A nanobody against a PadR family regulator

The starting design is a 113-residue nanobody that sits against helices and adjoining loops of its target, a PadR family transcriptional regulator from the Terrabacteria group. All structures and binding effects here are computed, and would need experiments to confirm them.

Target sequence: MRKRGRMQLDEQYAIRLSRLIEPAVLYLLGTGAAAHGYDLLSEVNAMGLTETQVDPGAVYRVLRQLEGEGAVASTWDTSGGGPARRNYELTELGRARLASWVTVIARRAEAMQEFAKHAQELLDKG

Starting nanobody: DVQLQASGGGSVQAGGSLRLSCVASQNISKFFIMGWYRQVPGSQRERVALIGVLSVEYAGSVEGRFTISRDNAKNSIYLQMNNLKPEDSAVYYCRALWRGAYWGQGTQVTVSS

Co-folded model of the target and the binder:
Amino acid sequence: MRKRGRMQLDEQYAIRLSRLIEPAVLYLLGTGAAAHGYDLLSEVNAMGLTETQVDPGAVYRVLRQLEGEGAVASTWDTSGGGPARRNYELTELGRARLASWVTVIARRAEAMQEFAKHAQELLDKG
Amino acid sequence: DVQLQASGGGSVQAGGSLRLSCVASQNISKFFIMGWYRQVPGSQRERVALIGVLSVEYAGSVEGRFTISRDNAKNSIYLQMNNLKPEDSAVYYCRALWRGAYWGQGTQVTVSS
Repeated sequence: MRKRGRMQLDEQYAIRLSRLIEPAVLYLLGTGAAAHGYDLLSEVNAMGLTETQVDPGAVYRVLRQLEGEGAVASTWDTSGGGPARRNYELTELGRARLASWVTVIARRAEAMQEFAKHAQELLDKG
Repeated sequence: DVQLQASGGGSVQAGGSLRLSCVASQNISKFFIMGWYRQVPGSQRERVALIGVLSVEYAGSVEGRFTISRDNAKNSIYLQMNNLKPEDSAVYYCRALWRGAYWGQGTQVTVSS
């Protein structure tokens, strides 16, 4: 039995977009584009994978979960003379997890694109 | 190998406008996120604006005054900077995100009061 109840027809019918925060975070850490939670938030929002601005707490919760599962690791950087900053790095397990996400997302995107094509053809026939 | 060429910097009076350009050596459709950063000597490089496939993000200090845009046909992104202030003076850097972060050379923007 699924955890999730019903989905609305046009707004929640698709996969919950909030689940895409995790692959976005894994990707960004893998590229080295950002290492702090605040910078990650800005990059995730720029991606536009979610329809709304992501709550900052959601990014931190994903990071904590990924760290607890061993998909990311963190260290404290005190070298700058200011307050210590928590830097996150992608682990080998994290790279494997991202690879699994790539497969899932790619298959879903292909199915969605194919459906839109066929639906448009129906509409064009009148 | 990714090369980014930033240009369009210069000197202007406060209240003026400038348009920065960044041309990539490869098709920019490869870059999931591109953006502009700026740096004042002695400070860390700070985010100014990011552009992804479906959305943009701005630093609060420039929102409403700066506009980032993309032209895939010209392999370029742009930063339109209006109502410039002296605190906008900095070296501006273009960044592209692909398999890693790639940075262009900076272009100087100087806003005099």

Numbering is sequential along each chain, not by an antibody scheme. All three binding loops take part: CDR1 lies against target E43 and M47, CDR2 around target A46, and CDR3 against target Y27 and A33. Binder R95 forms a salt bridge with target E43, while Y37 and R47 of the nanobody framework hydrogen-bond to target E43 and S42, respectively. Every change is made in the binder, on the best design so far, and is carried forward only if the variant improves on that design.

The first trial, G100Y, replaces a CDR3 glycine that grazes target T31. This form is predicted to grip the target about as tightly. The tyrosine also only brushes T31, so its ring probably adds little useful surface.

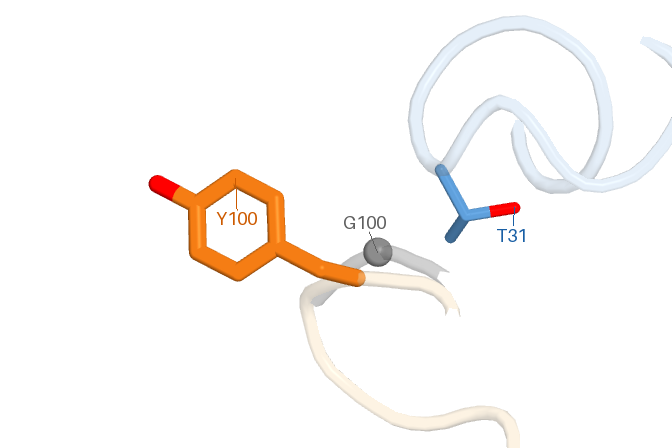
G100Y beside target T31, with the old residue gray, the new one orange and the target's residues blue. Each close-up shows one of several predicted models, with close polar atoms joined by dashes; the text goes by what most predictions agree on, which may be fewer bonds.

I33H replaces the CDR1 isoleucine resting against target E43 and M47. Predicted affinity goes down. The histidine hydrogen-bonds to E43 and touches target A46 and M47, but that bond may not repay the cost of stripping water from a polar ring.

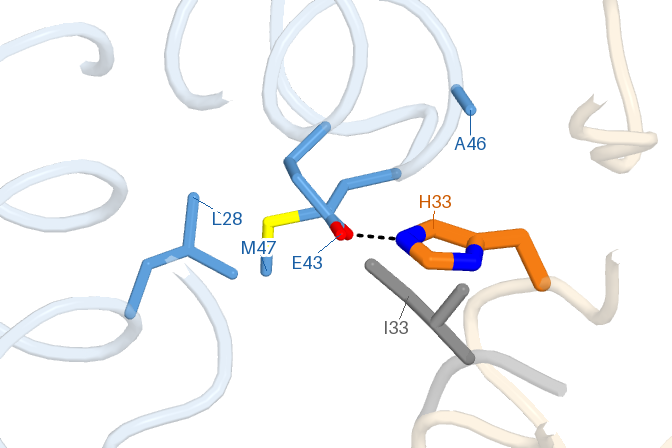
I33H among target L28, E43, A46 and M47.

F32K/L50Y/R99K/G100K alters F32, which meets target M47, L50, which lies across target S42, E43 and A46, and two residues skimming target T31. The modelled result is a far looser partner. No reliable bound arrangement emerges, so the loss cannot be traced to any contact.

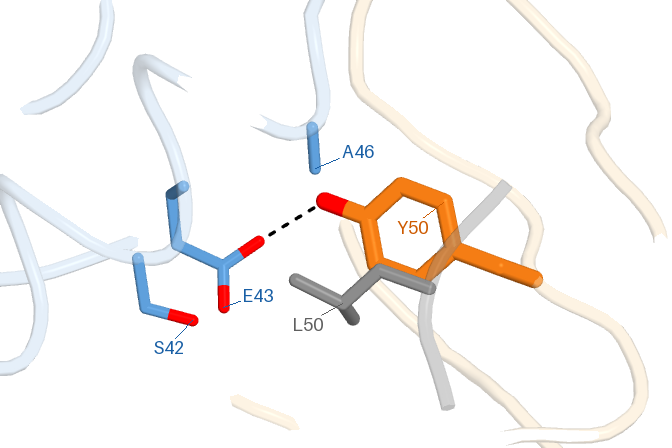
L50Y with target S42, E43 and A46.

R95Y replaces the CDR3 arginine paired with target E43. Predicted binding drops. The tyrosine touches E43 and hydrogen-bonds to it, but a neutral hydroxyl is probably a poorer match for the carboxylate than a positive charge.

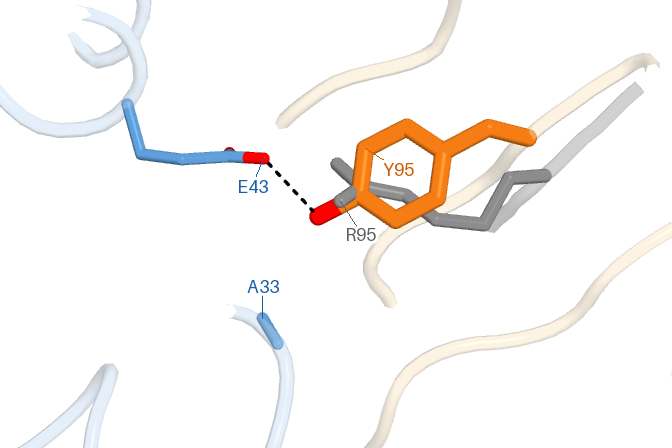
R95Y beside target A33 and E43.

I33L/L50N/E57W/L97I changes I33 and L50, both against target E43, along with E57, which meets target N45, A46 and Q53, and L97, which rests on target A33. Incorporating the set is expected to reduce affinity sharply. The binder cannot be placed with confidence, and no single cause stands out.

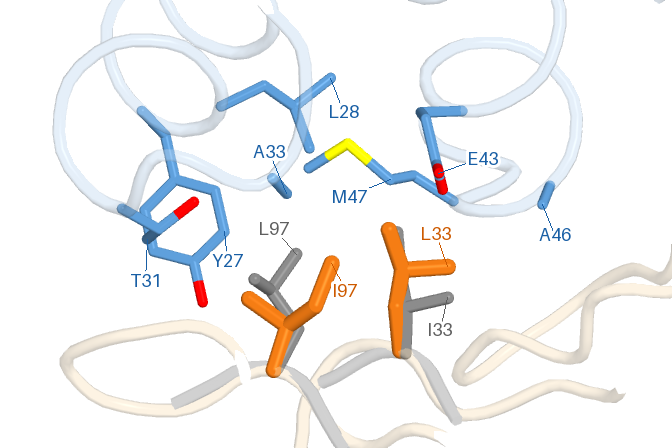
L97I and I33L near target Y27, A33, E43 and M47.

F32V/L50Y/L97T/R99H alters the hydrophobic residues covering target M47, A46 and A33, plus the peripheral R99. This form is predicted to grip far less tightly. Its placement is uncertain; lost nonpolar surface at binder positions 32 and 97 or crowding at 50 could be responsible.

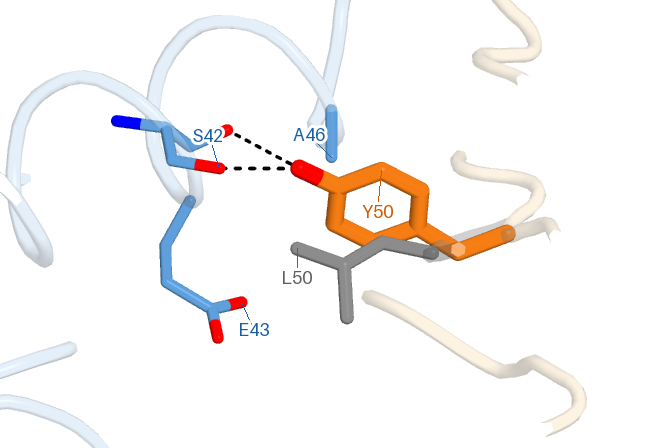
L50Y beside target S42, E43 and A46.

F32M exchanges the CDR1 ring on target M47 for a flexible, still nonpolar chain. Predicted affinity goes up, and this becomes the best design so far. The methionine keeps M47 and also reaches target Y27, probably because it can bend where a rigid ring cannot.

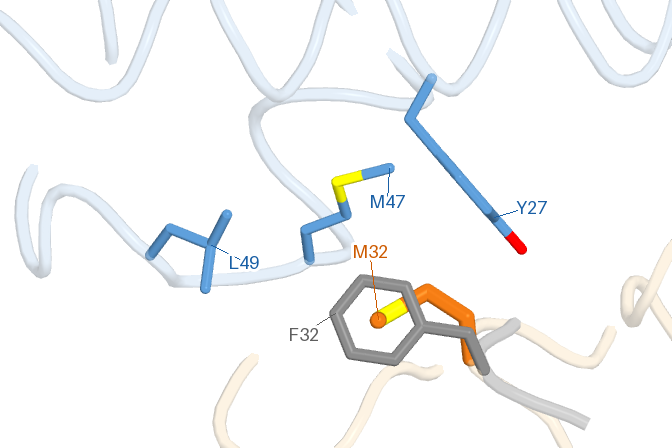
F32M with target Y27, M47 and L49.

With M32 in place, I33R/L50F/E57Y/L97Y puts larger side chains at three positions around target A46 and one on target A33. The target is expected to find this a far looser partner. No dependable pose results, perhaps because the added bulk holds the surfaces apart.

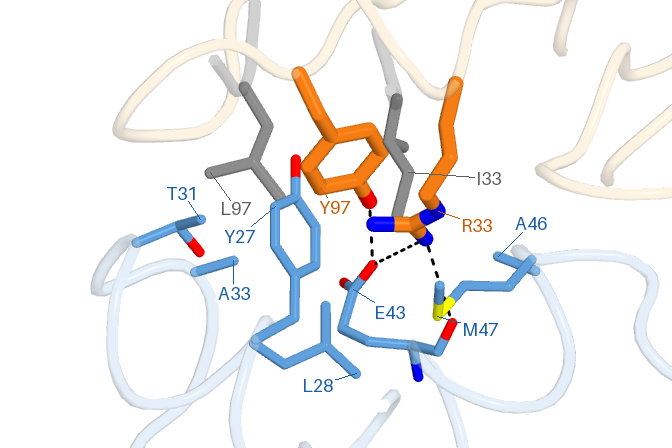
L97Y and I33R near target Y27, A33, E43 and M47.

M32Y/G52I/S55E/L97S replaces the methionine spanning target Y27 and M47, a glycine bonded backbone to backbone with target A46, a serine touching A46, and the leucine on target A33. Computed binding drops steeply. The complex is too uncertain to show which change does the harm.

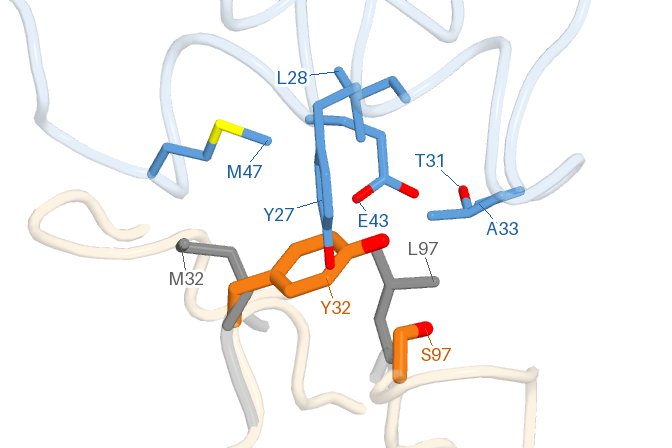
M32Y and L97S laid onto the earlier design's pose, near target Y27, A33 and M47.

I33K/S55H/R95I/L97R removes the arginine facing target E43, puts positive charges at the contacts with target M47 and A33, and enlarges the serine on target A46. Together these changes greatly reduce predicted affinity. The binder finds no convincing position, suggesting that nearby charges cannot make up for the original salt bridge and nonpolar packing.

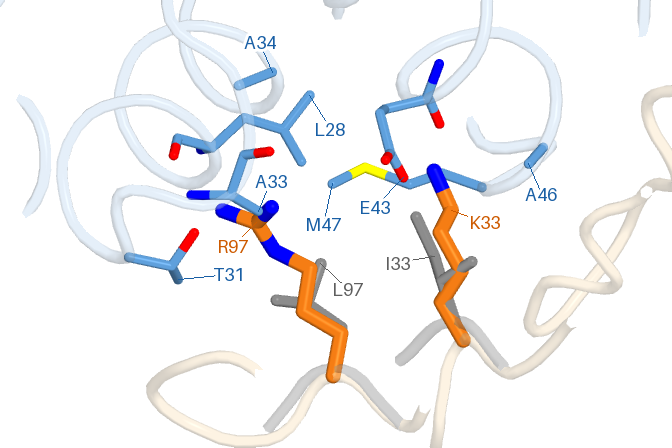
I33K and L97R laid onto the earlier design's pose, near target A33, E43 and M47.

L50F/S55I/L97V/G100K alters two CDR2 residues on target A46 and two CDR3 residues by target A33 and T31. The modelled grip is much weaker, with no trustworthy pose. Every variant with an aromatic residue at binder position 50 has fared this way, although none tests it alone.

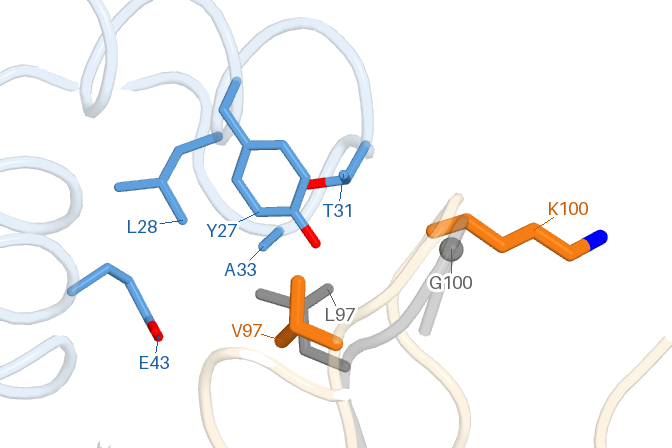
L97V and G100K near target Y27, T31 and A33.

I33L/L50V/G52P/E57I changes four residues that all contact target A46, G52 through its backbone. Predicted affinity goes down. Binder V50 and I57 still touch A46, while L33 and P52 lie against target M47. Proline has no amide hydrogen to donate, and the backbone bond disappears, as does the bond from binder Y37 to target E43. Both losses may contribute.

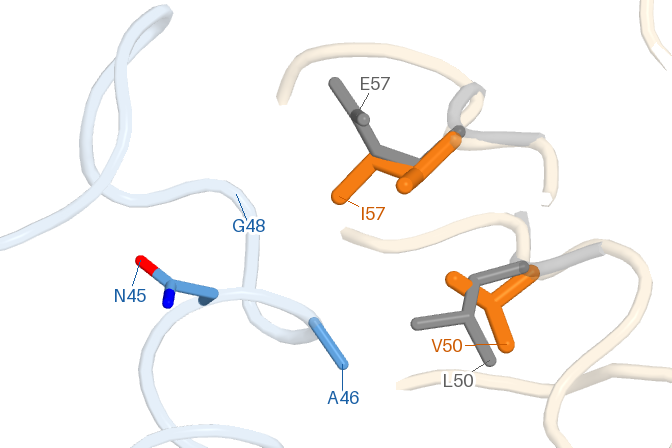
E57I and L50V near target N45, A46 and G48, with the old binder laid onto the new pose.

W98G strips the side chain from a CDR3 residue whose backbone hydrogen-bonds to target Y27. The target is predicted to find this an essentially unchanged partner. Glycine keeps the bond, so the ring appears dispensable. Binder A101 gains a backbone bond with target T31, possibly offsetting the bonds to target E43 that binder Y37 and R95 lose.

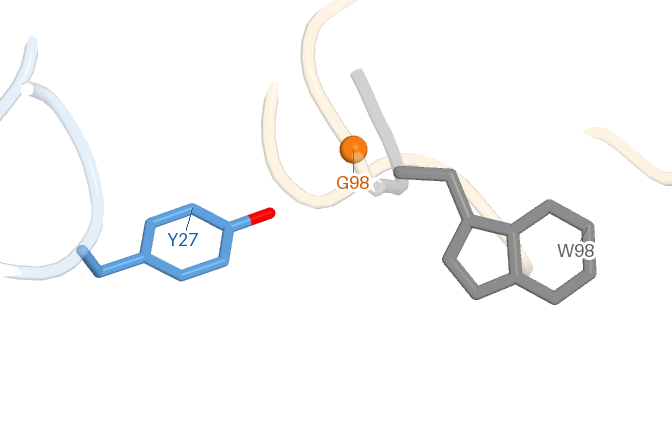
W98G beside target Y27.

G52S/E57N/L97V/A101V changes two CDR2 residues at target A46, the leucine on target A33, and an alanine with no lasting contact. Predicted binding rises, and all four changes are carried forward. Binder S52 hydrogen-bonds to the backbone of target A46 and M47, and N57 rests on target S42 and A46. In CDR3, V97 meets target Y27, T31 and A33, while V101 covers target G32 and A33. The gain plausibly reflects a closer fit in both loops, though no change can be credited alone.

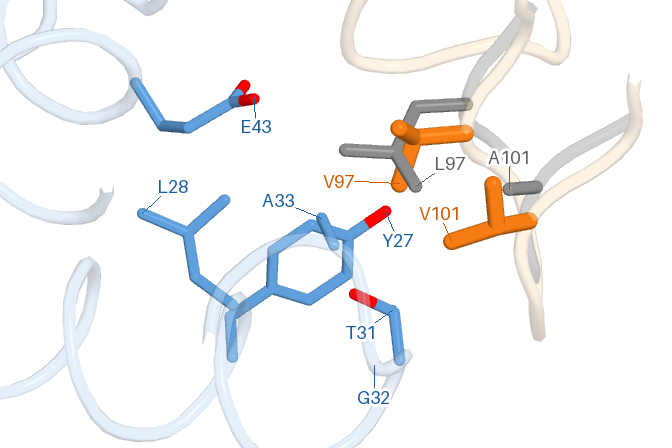
L97V and A101V near target Y27, T31, G32 and A33.

S52T/S55A/N57A/R99K alters three polar residues around target A46 and the arginine grazing target T31. Incorporating them is expected to reduce affinity greatly. T52 bonds to the backbone of target A46 but no longer to that of M47, A55 loses the serine's bond to target N45, and A57 scarcely reaches the target. The combined thinning of CDR2 contacts is the likely cause.

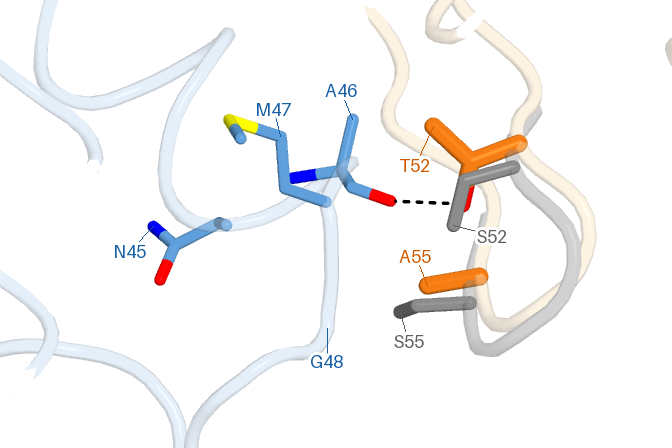
S52T and S55A with target N45, A46, M47 and G48.

K30S/L54F/S55A/V97T changes a lysine without steady contact, the leucine on target G48 and L49, the serine bonded to target N45, and the valine on target Y27, T31 and A33. This form is predicted to grip less tightly. F54 trades L49 for target M47, A55 lacks the N45 bond, and the more polar T97 loses A33. Poorer nonpolar packing may explain the decline.

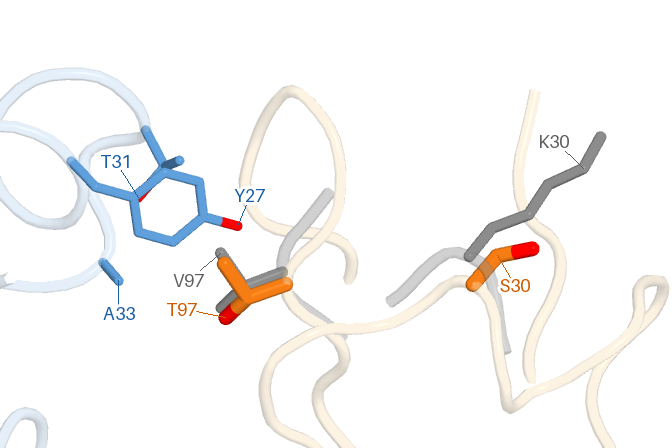
V97T and K30S, shown with target Y27, T31 and A33.

L50M lengthens the side chain lying on target E43 and A46. Predicted affinity goes down. The methionine keeps both and adds target S42, while binder S55 and N57 lose some packing and N57 gains a hydrogen bond. These mixed shifts do not clearly explain the result.

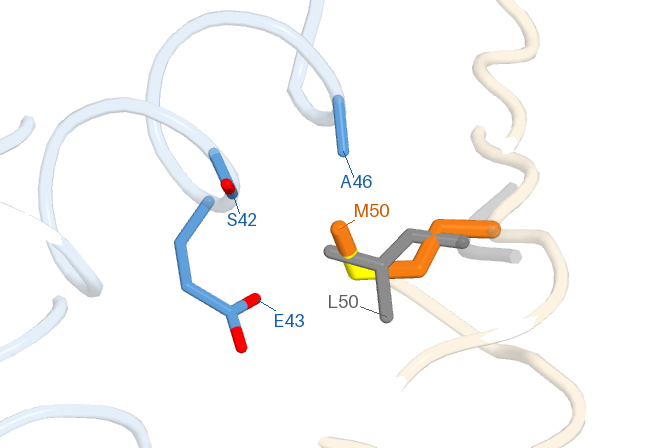
L50M against target S42, E43 and A46.

I33L/S55A/V56T/R99T changes the isoleucine on target E43 and M47, the serine bonded to target N45, a valine with no stable contact, and the arginine by target T31. The target is predicted to find this a tighter partner, and the set is kept. L33 adds target A46 to the isoleucine's contacts, A55 retains A46 without the N45 bond, and the threonines add no contacts. A better fit of leucine is plausible but is not isolated, and I33L also appears in two earlier losing sets, so context probably matters.

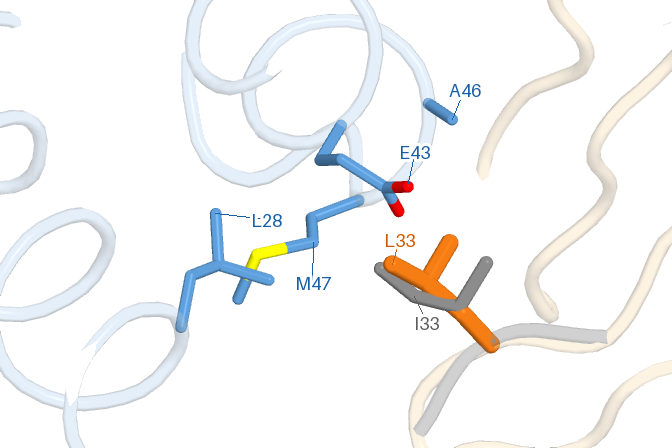
I33L among target L28, E43, A46 and M47.

L54A/R95P/T99E/V101I alters the leucine on target G48, the arginine bonded to target E43 and the A33 backbone, the threonine near target T31, and the valine on target G32 and A33. Computed binding drops sharply, leaving no well-defined complex. Proline is a reasonable suspect, since it cannot make the arginine's bonds and may distort the base of CDR3.

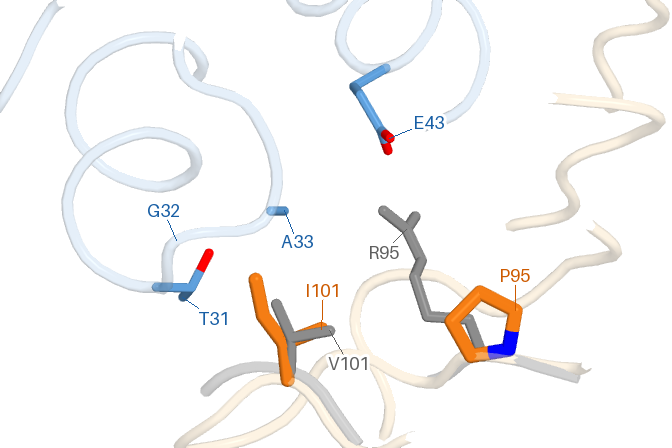
V101I and R95P laid onto the earlier design's pose, near target G32, A33 and E43.

The best design overall carries F32M/I33L/G52S/S55A/V56T/E57N/L97V/R99T/A101V. It is predicted to bind far better than the starting nanobody, through a confidently modelled interface.

Final nanobody: DVQLQASGGGSVQAGGSLRLSCVASQNISKFMLMGWYRQVPGSQRERVALISVLATNYAGSVEGRFTISRDNAKNSIYLQMNNLKPEDSAVYYCRAVWTGVYWGQGTQVTVSS

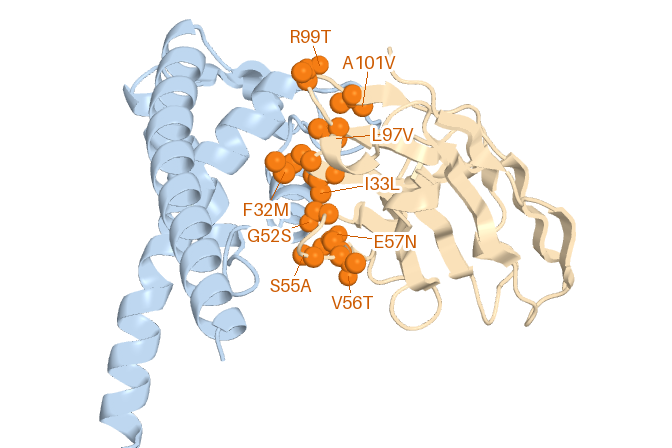
The whole final complex, with the target pale blue, the binder pale orange and the side chains that differ from the start as orange spheres.

The predictions favor moderately sized nonpolar side chains over this target's hydrophobic surface. In the binder, that means methionine at 32 spanning target Y27 and M47, leucines at 33 and 50 over target E43 and A46, leucine at 54 on target G48, and valines at 97 and 101 around target A33. Of the retained changes, only F32M shows a benefit in isolation.

The favored polar contacts are binder R95 and Y37 on target E43, binder R47 on target S42, serine at 52 on the target backbone at A46 and M47, and the backbone of binder position 98 on target Y27. Compact residues at binder positions 55 and 57, alanine and asparagine, fit beside target A46, while the side chains at 98 to 100 seem to contribute little.

The predictions disfavor histidine at binder position 33, methionine at 50 and tyrosine at 95. Less certainly, because the evidence comes from combined changes, they also argue against positive charge at 33, aromatic rings at 50, polar or bulky residues at 97, and removing several CDR2 contacts at once.